User: The target is the peptidase S9 prolyl oligopeptidase catalytic domain-containing protein from a Planctomycetaceae bacterium.

Target sequence: MPRICRLESQEAGFIEALVQEMQQKYRIDSRRVVLHSYSDGCRFSFHLAFKYRSLFRGVAASSEPLRLAPPENRPDLRLQFFLSCGDKDNLHRLVQRTRTRLAAMKFPVVLTTVPGEGHSYPPIPVLDAIARWIDMLDRI

Starting minibinder: MLIILDILSDEELSEEDKKKILEMLKVSKKINEEFEAEGSSSSYIILPVIKDGKIIEYKVFGDLSEEEKEKIRKLIEELRK

Structure prediction before any mutation:
Amino acid sequence: MPRICRLESQEAGFIEALVQEMQQKYRIDSRRVVLHSYSDGCRFSFHLAFKYRSLFRGVAASSEPLRLAPPENRPDLRLQFFLSCGDKDNLHRLVQRTRTRLAAMKFPVVLTTVPGEGHSYPPIPVLDAIARWIDMLDRI
Amino acid sequence: MLIILDILSDEELSEEDKKKILEMLKVSKKINEEFEAEGSSSSYIILPVIKDGKIIEYKVFGDLSEEEKEKIRKLIEELRK
Repeated sequence: MPRICRLESQEAGFIEALVQEMQQKYRIDSRRVVLHSYSDGCRFSFHLAFKYRSLFRGVAASSEPLRLAPPENRPDLRLQFFLSCGDKDNLHRLVQRTRTRLAAMKFPVVLTTVPGEGHSYPPIPVLDAIARWIDMLDRI
Repeated sequence: MLIILDILSDEELSEEDKKKILEMLKVSKKINEEFEAEGSSSSYIILPVIKDGKIIEYKVFGDLSEEEKEKIRKLIEELRK
């Protein structure tokens, strides 16, 4: 945990600066910046989303639980979650607990359980669901 | 693996815009499959930037060799055309 947090902090600052530069260069609306990640990459996605609350609108995380205590929800800074996990994945129960924890803290969150799948990158139907979810982020 | 998507805040996403989002997610899936097939556990970030329904830039970062970076760029180019 400490090694991962230190590396993520340095990389997080670089990613923040890069996103801000791209937003200015191309005049991109920050309301739809979404992080998508799978497995170990989800830890970095959760870290970025919670550290830079005004920069990221959503996190689509597959097959990895939130392993840190989430900060208090800020209703004025909308952050939404799309979670997915196979029902044969050893981490599935922990991902279910992540959904419950985020919901209890009033973060909008959905969980898609993929029947019969173990620990694997989400299949095309789940990717299609993520794409539709991203489209819906603008309607709130 | 980490993918950052940035989409203009037009309240109406066209069907073409929705297809572009799905295509980028499929690129992510294919890249993950290639790295798993090679037994790689390298950490990487792909930043596809969408403006006006068009991917205008890809940036690739991470603890990757130049060979790995080039492989990702070729996969992205193939999926765009």

All structures and binding changes here are computed predictions, not measurements.

With the starting design as the template, does the Ile3His, Lys29Ser, Lys51Ile variant bind less well?

Expert: Yes, it is predicted to bind far less well. In the template, Ile3 pairs its backbone with target His36, Lys29 lies against target Tyr121, Ile124 and Leu127, and Lys51 hydrogen-bonds to the target's Tyr26 backbone. Serine lacks lysine's reach and isoleucine its amine, but the variant has no reliable pose, so these explanations are inferences.

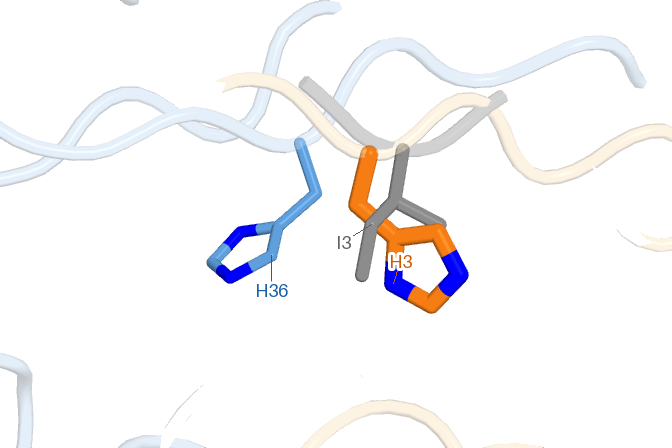
Binder Ile3His beside target His36, with the old side chain gray, the new one orange and the target blue. In every panel, a dashed line is a polar contact in that particular model; the text counts only contacts that most of the models share.

User: Would swapping the template for the Ile4Leu, Asp6Gly, Glu36Met variant improve our hit?

Expert: No, a predicted setback. On the binder's first strand, Ile4 meets target Val19 and Leu35, and Asp6 meets target Val33; helical Glu36 only grazes target Tyr38. The new placement is uncertain, but losing isoleucine's beta branch and adding flexible glycine may loosen the strand.

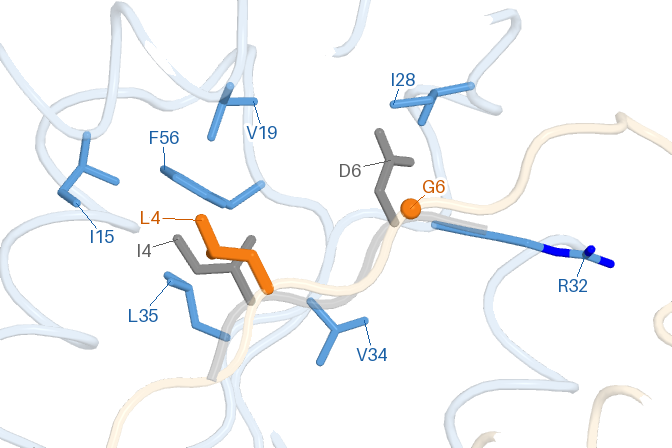
Binder Ile4Leu and Asp6Gly near target Val19, Ile28 and Leu35.

User: Is binding lower or higher after Leu5Ala, Leu22Ile and Ile45Met?

Expert: Lower, as modelled, with no dependable pose. Template Leu5 pairs with target Val34 through its backbone, which alanine could also do. Binder Leu22 rests on target Leu127 and Asp128, and binder Ile45 on target Ile15 and Phe44. All the replacements remain nonpolar, suggesting that size and shape matter.

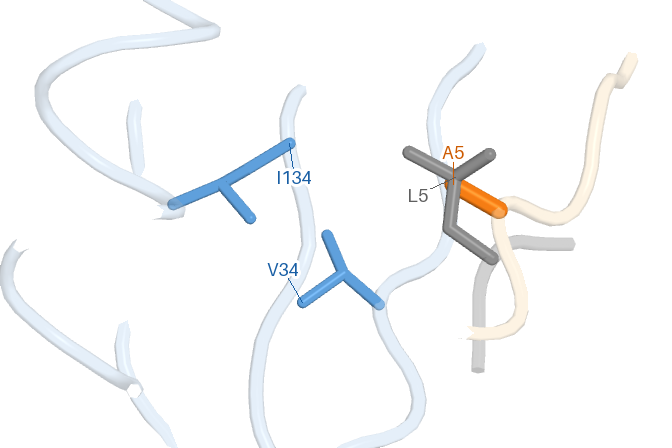
Binder Leu5Ala with target Val34 and Ile134.

User: Assess whether the Ile7Leu, Ser9Gly, Glu11Val variant is likely to gain or lose affinity.

Expert: Likely neither; predicted affinity holds, and the template stays. Binder position 7 stops touching target Arg32, while loop positions 9 and 11 still only brush it. Some contacts from the binder's third strand to target Tyr26 and Leu18 also disappear, apparently at little net cost.

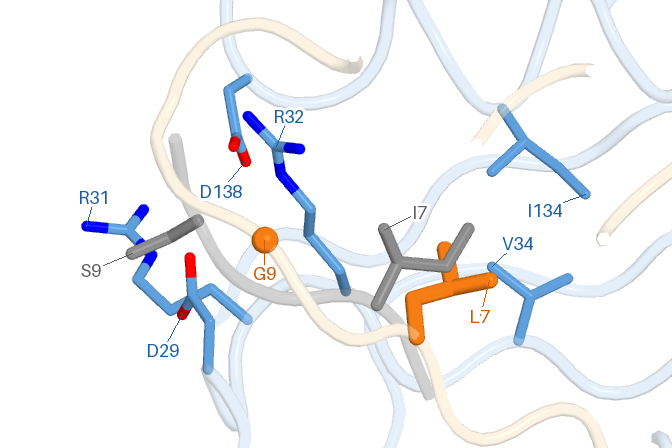
Binder Ile7Leu and Ser9Gly near target Asp29 and Arg32.

User: Does the Ile3Ala, Glu11Met, Leu13Ile variant bind less well than the template?

Expert: Yes, less well in the prediction. Alanine at binder position 3 offers less surface to target His36, and Leu13Ile reshapes a side chain that leans on target Arg32 and Asp135. Binder Glu11 is marginal. Without a trustworthy pose, the cause stays open.

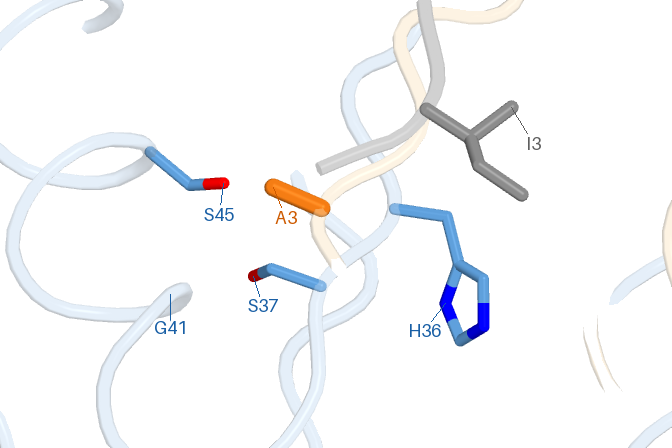
Binder Ile3Ala, overlaid on the template's pose, near target His36 and Ser37.

User: Would the Leu25Phe, Asn32His, Ile45Ala variant be an improvement?

Expert: No, a computed setback. From the template's first helix, Leu25 nestles among target His36, Leu127, Ile130 and Ala131, and Asn32 meets target Tyr38 and Tyr121. Rings may crowd these sites, while alanine would cover less of target Ile15 and Phe44. The variant's geometry is too uncertain to tell.

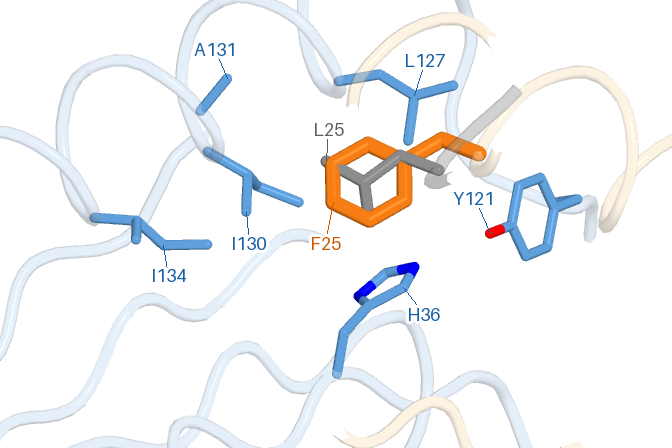
Binder Leu25Phe among target His36, Leu127, Ile130 and Ala131.

User: Is binding lower or higher after Met1Phe, Ile4Ala and Glu11His?

Expert: Predicted binding is lower, and the pose is unresolved. Template Met1 pairs with the target's Tyr38 backbone and touches target Tyr121, where rigid phenylalanine may adapt poorly. Alanine at binder position 4 probably gives up nonpolar contact with target Val19 and Leu35.

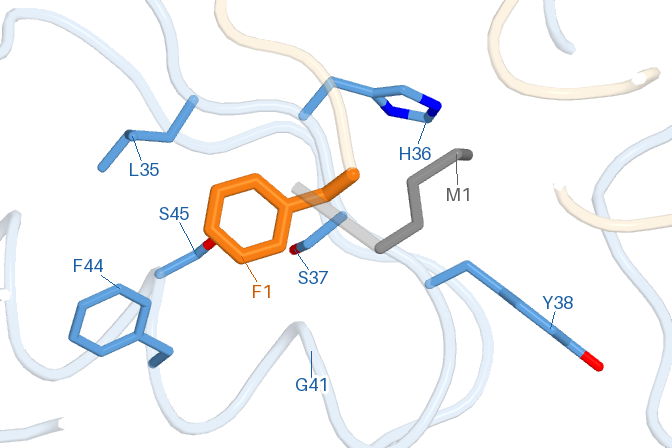
Binder Met1Phe near target His36, Ser37 and Tyr38.

User: Is the Leu2Ala, Ile45Arg, Lys51Leu variant likely to gain or lose affinity?

Expert: It is expected to lose a great deal. Template Leu2 touches target Leu35, Phe44 and Ser45, and binder Ile45 shares that phenylalanine. Shrinking one and charging the other plausibly spoils a hydrophobic cluster, though no firm pose confirms it. Lys51Leu also removes the amine available to target Tyr26.

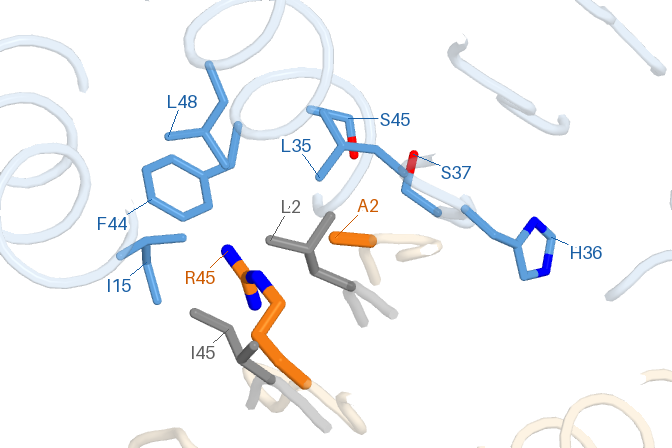
Binder Leu2Ala and Ile45Arg, overlaid on the template's pose, near target Ile15, Leu35 and Phe44.

User: Does the Leu25His, Asn32His, Glu36Lys variant bind less well than the template?

Expert: Yes, far less well by prediction, with no credible placement. Polar histidine at binder position 25 would face target Leu127, Ile130 and Ala131, whose side chains offer no hydrogen bonds to repay burying it. The other replacements, both near target Tyr38, may contribute.

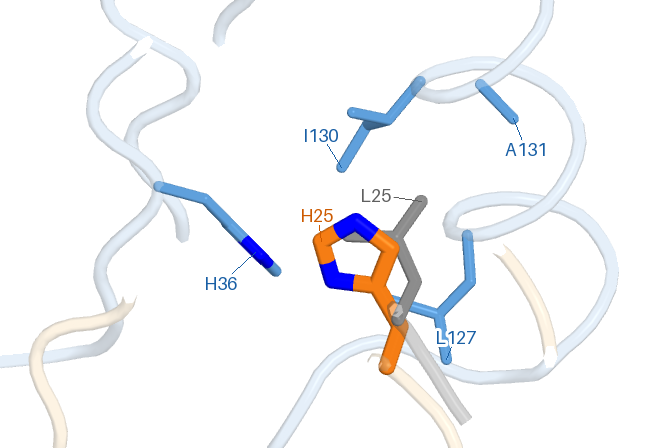
Binder Leu25His among target His36, Leu127, Ile130 and Ala131.

User: Would switching to the Leu5Glu, Leu25Ala, Phe61Tyr variant improve our hit?

Expert: No, a large predicted setback. Glutamate adds charge to the strand paired with target Val34, alanine may underfill the hollow by target Leu127, and tyrosine adds a hydroxyl where binder Phe61 meets target Phe14 and Leu18. The pose is too doubtful to separate these possibilities.

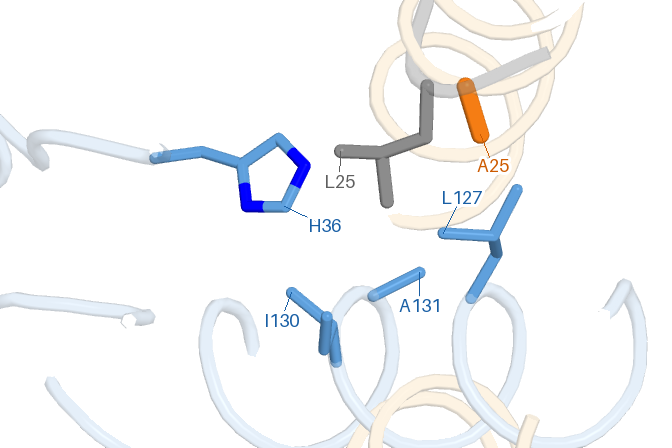
Binder Leu25Ala, overlaid on the template's pose, with target His36, Leu127 and Ile130.

User: Is binding lower or higher after Asp10Asn, Leu25Ile and Ser28Ile?

Expert: Much lower, as computed. Template Asp10 only skims target Arg32 and Asp138, but Ser28Ile removes a hydroxyl that bonds to target Tyr121. Both isoleucines put beta-branched bulk on the binder helix's contact face, which may hinder its fit; the new arrangement is unclear.

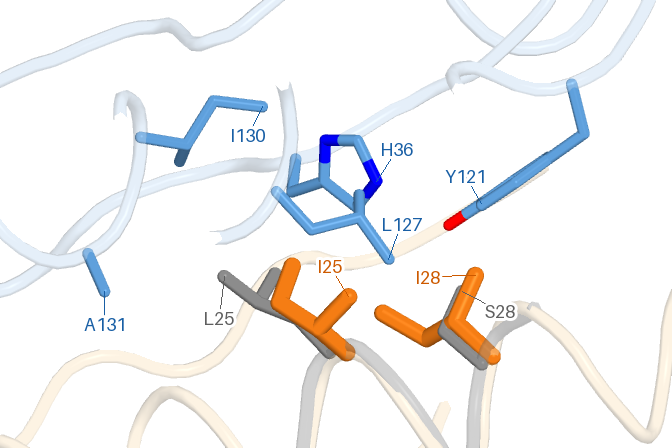
Binder Leu25Ile and Ser28Ile, overlaid on the template's pose, near target His36, Tyr121 and Leu127.

User: Assess whether the Leu5Ile, Asn32Asp, Phe61Tyr variant gains or loses affinity.

Expert: It is predicted to lose affinity. Sizes change little, but binder Asp32 would bring charge against target Tyr38 and Tyr121, and binder Tyr61 polarity against target Phe14 and Leu18. Isoleucine could still pair with target Val34. No settled pose shows which change matters.

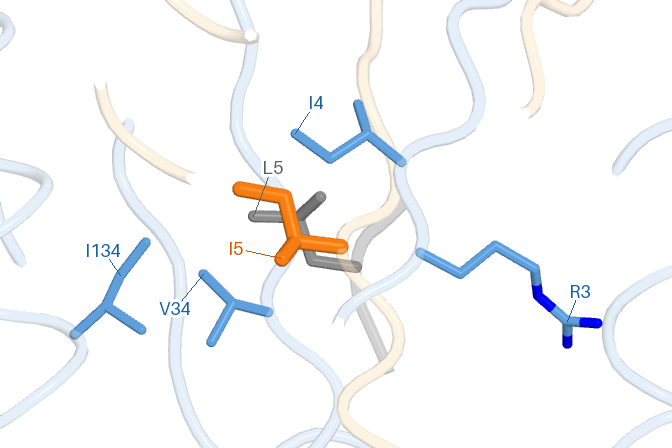
Binder Leu5Ile near target Val34 and Ile134.

User: Does the Leu2Asn, Leu8Glu, Leu22Gln variant bind less well than the template?

Expert: Yes, modelled binding is far weaker, and the binder cannot be placed reliably. Its Leu2 normally covers target Leu35 and Phe44, its Leu8 target Ile28, and its Leu22 target Leu127. Polar replacements would have to shed water to meet these oily surfaces, probably for little return.

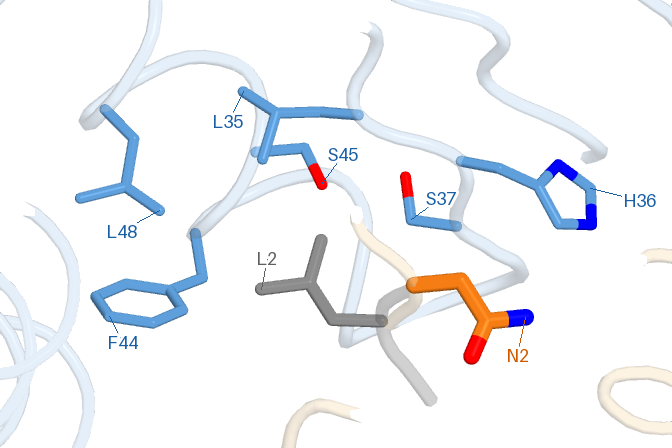
Binder Leu2Asn near target Leu35, Phe44 and Ser45.

User: Would swapping the template for the Leu8Ala, Lys18Tyr, Ser28Gly variant improve our hit?

Expert: Yes, a large predicted improvement, and this variant becomes the template. In the binder's first helix, Lys18 forms a salt bridge with target Asp135 but sits near the like-charged target Arg139. Tyr18 instead hydrogen-bonds to target Asp128 and Arg132 and lies against Ala131 and Arg132. Its ring and hydroxyl plausibly suit this mixed surface while removing the repulsion.

Binder Ala8 still reaches target Ile28, Gly28 gives up the bond to target Tyr121, and binder Phe61 gains target Ile15. Tyrosine is an attractive explanation, but its effect is not isolated.

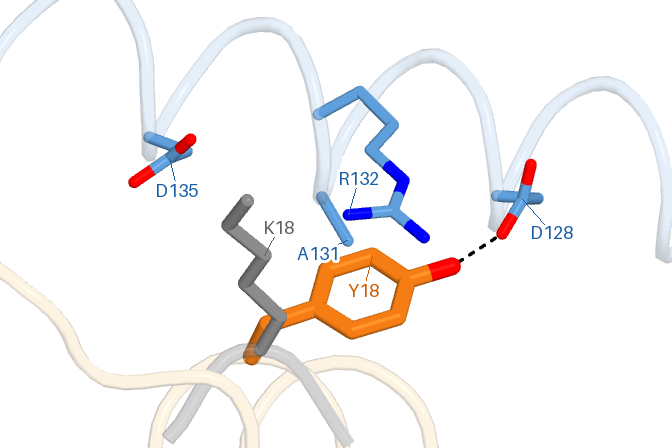
Binder Lys18Tyr with target Asp128, Ala131, Arg132 and Asp135.

User: Is binding lower or higher after Leu5Ile, Leu13Ser and Tyr18Gln?

Expert: Much lower in the prediction. Binder Gln18 still touches target Arg132 and now bonds to Asp135, but loses tyrosine's hydrogen bonds and its contact with target Ala131. Binder Ser13 also bonds to target Asp135, abandoning leucine's contacts with target Ile134 and Asp138. Binder Ile5 keeps its backbone pairing. The new polar contacts apparently cannot repay these losses and others at target Lys25 and Tyr26.

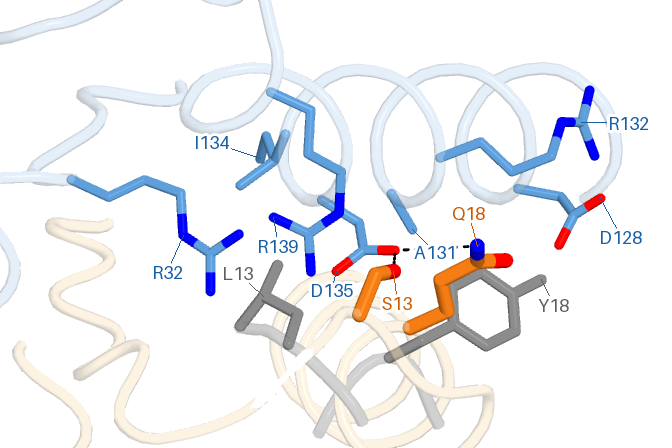
Binder Tyr18Gln and Leu13Ser near target Arg132, Ile134, Asp135 and Arg139.

User: Is the Asp6Phe, Lys59Arg, Arg73Lys variant likely to gain or lose affinity?

Expert: It is expected to gain, and becomes the template. Where binder Asp6 touches target Ile28, Phe6 spreads across target Val19, Met22, Gln23, Ile28 and Val33, a largely nonpolar patch that should suit a ring better than a carboxylate.

On the binder's third strand, Lys59 only grazes target Leu18, whereas Arg59 forms a salt bridge with target Glu21 and rests on Met22, albeit near the target's positive Lys25. Binder position 73 makes no lasting contact either way, so Phe6, Arg59 or both probably account for the gain.

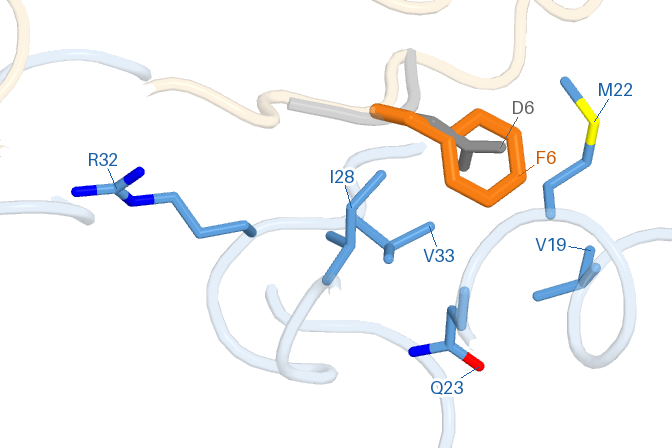
Binder Asp6Phe among target Val19, Met22, Gln23, Ile28 and Val33.

User: Does the Met1Val, Tyr18Asn, Lys29Phe variant bind less well than this template?

Expert: Yes, far less well as modelled, with no clear pose. Asparagine is probably too short to reproduce binder Tyr18's contacts with target Asp128, Ala131 and Arg132. Binder Met1 and Lys29 both lay flexible chains against target Tyr121, which valine and phenylalanine may imitate poorly.

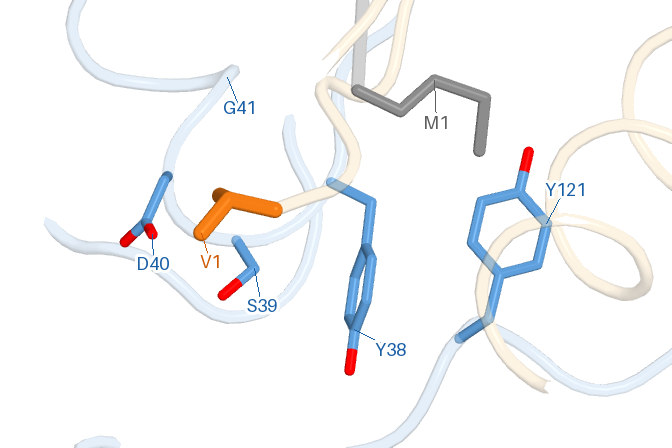
Binder Met1Val, overlaid on the template's pose, near target Tyr38 and Tyr121.

User: Would the Ala8Met, Leu25Gly, Glu36Lys variant improve our hit?

Expert: No, a predicted setback. Binder Met8 adds target Tyr26 to its Ile28 contact, and binder Lys36 has no stable partner. Binder Gly25 makes a backbone hydrogen bond to target Tyr121 but vacates the site lined by target His36, Leu127, Ile130 and Ala131. That loss, perhaps with a more flexible helix, seems to outweigh the additions.

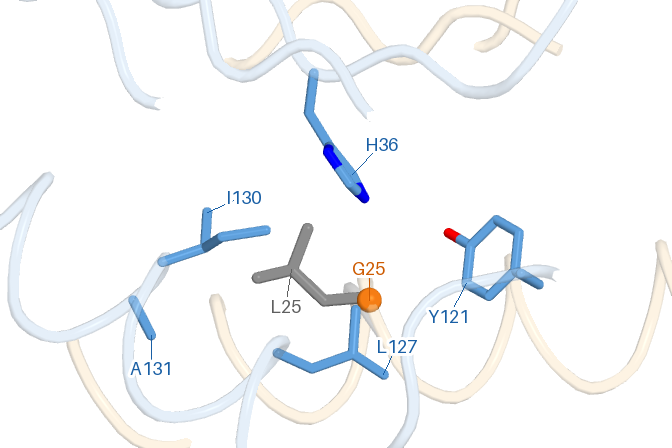
Binder Leu25Gly with target His36, Tyr121, Leu127 and Ile130.

User: Is binding lower or higher after Phe6Ser, Leu25Arg and Glu36Arg?

Expert: Computed binding is much lower. Serine removes the binder ring covering target Val19 and Met22, and binder Arg25 would push charge toward target Leu127 and Ile130. Both seem likelier causes than the peripheral Glu36Arg, although the pose is unreliable.

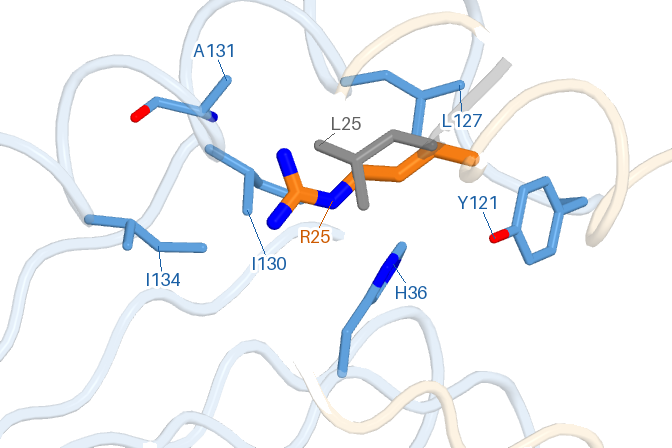
Binder Leu25Arg near target His36, Leu127, Ile130 and Ile134.

User: Which design is best overall, and what does this target want from a binder?

Expert: The best carries Asp6Phe, Leu8Ala, Lys18Tyr, Ser28Gly, Lys59Arg and Arg73Lys. It is predicted to bind far better than the start, with a confidently modelled interface.

Final sequence: MLIILFIASDEELSEEDYKKILEMLKVGKKINEEFEAEGSSSSYIILPVIKDGKIIEYRVFGDLSEEEKEKIKKLIEELRK

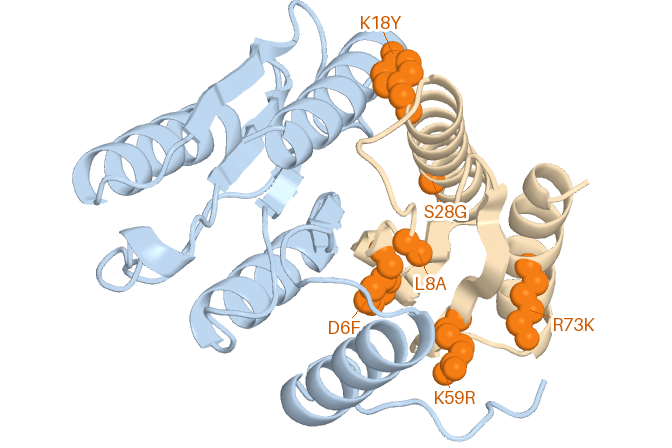
The whole final complex, with the target pale blue, the binder pale orange and side chains that differ from the start as orange spheres.

The predictions favor a binder strand whose positions 1, 3, 5 and 7 pair with the backbone of target Tyr38, His36, Val34 and Arg32. Its Leu2, Ile4 and aromatic Phe6 supply nonpolar cover, joined by binder Ile45, Leu47 and Phe61 around target Phe14, Ile15, Leu18 and Phe44.

On the binder helix, they favor Tyr18 against target Asp128 and Arg132, leucines at 22 and 25 against target Leu127, and Lys29 and neutral Asn32 beside target Tyr121. Binder Leu13 covers target Ile134, and charges fit where they find partners, as binder Arg59 does with target Glu21. Binder positions 7, 9 and 11 tolerate some change, and 8 and 28 can be small.

The predictions disfavor shrinking the main hydrophobic side chains or making them polar. Every variant replacing binder Leu25 fares worse, whether the substitute is larger, smaller, differently branched or charged. Because the replacements always come in groups, these individual preferences remain inferences.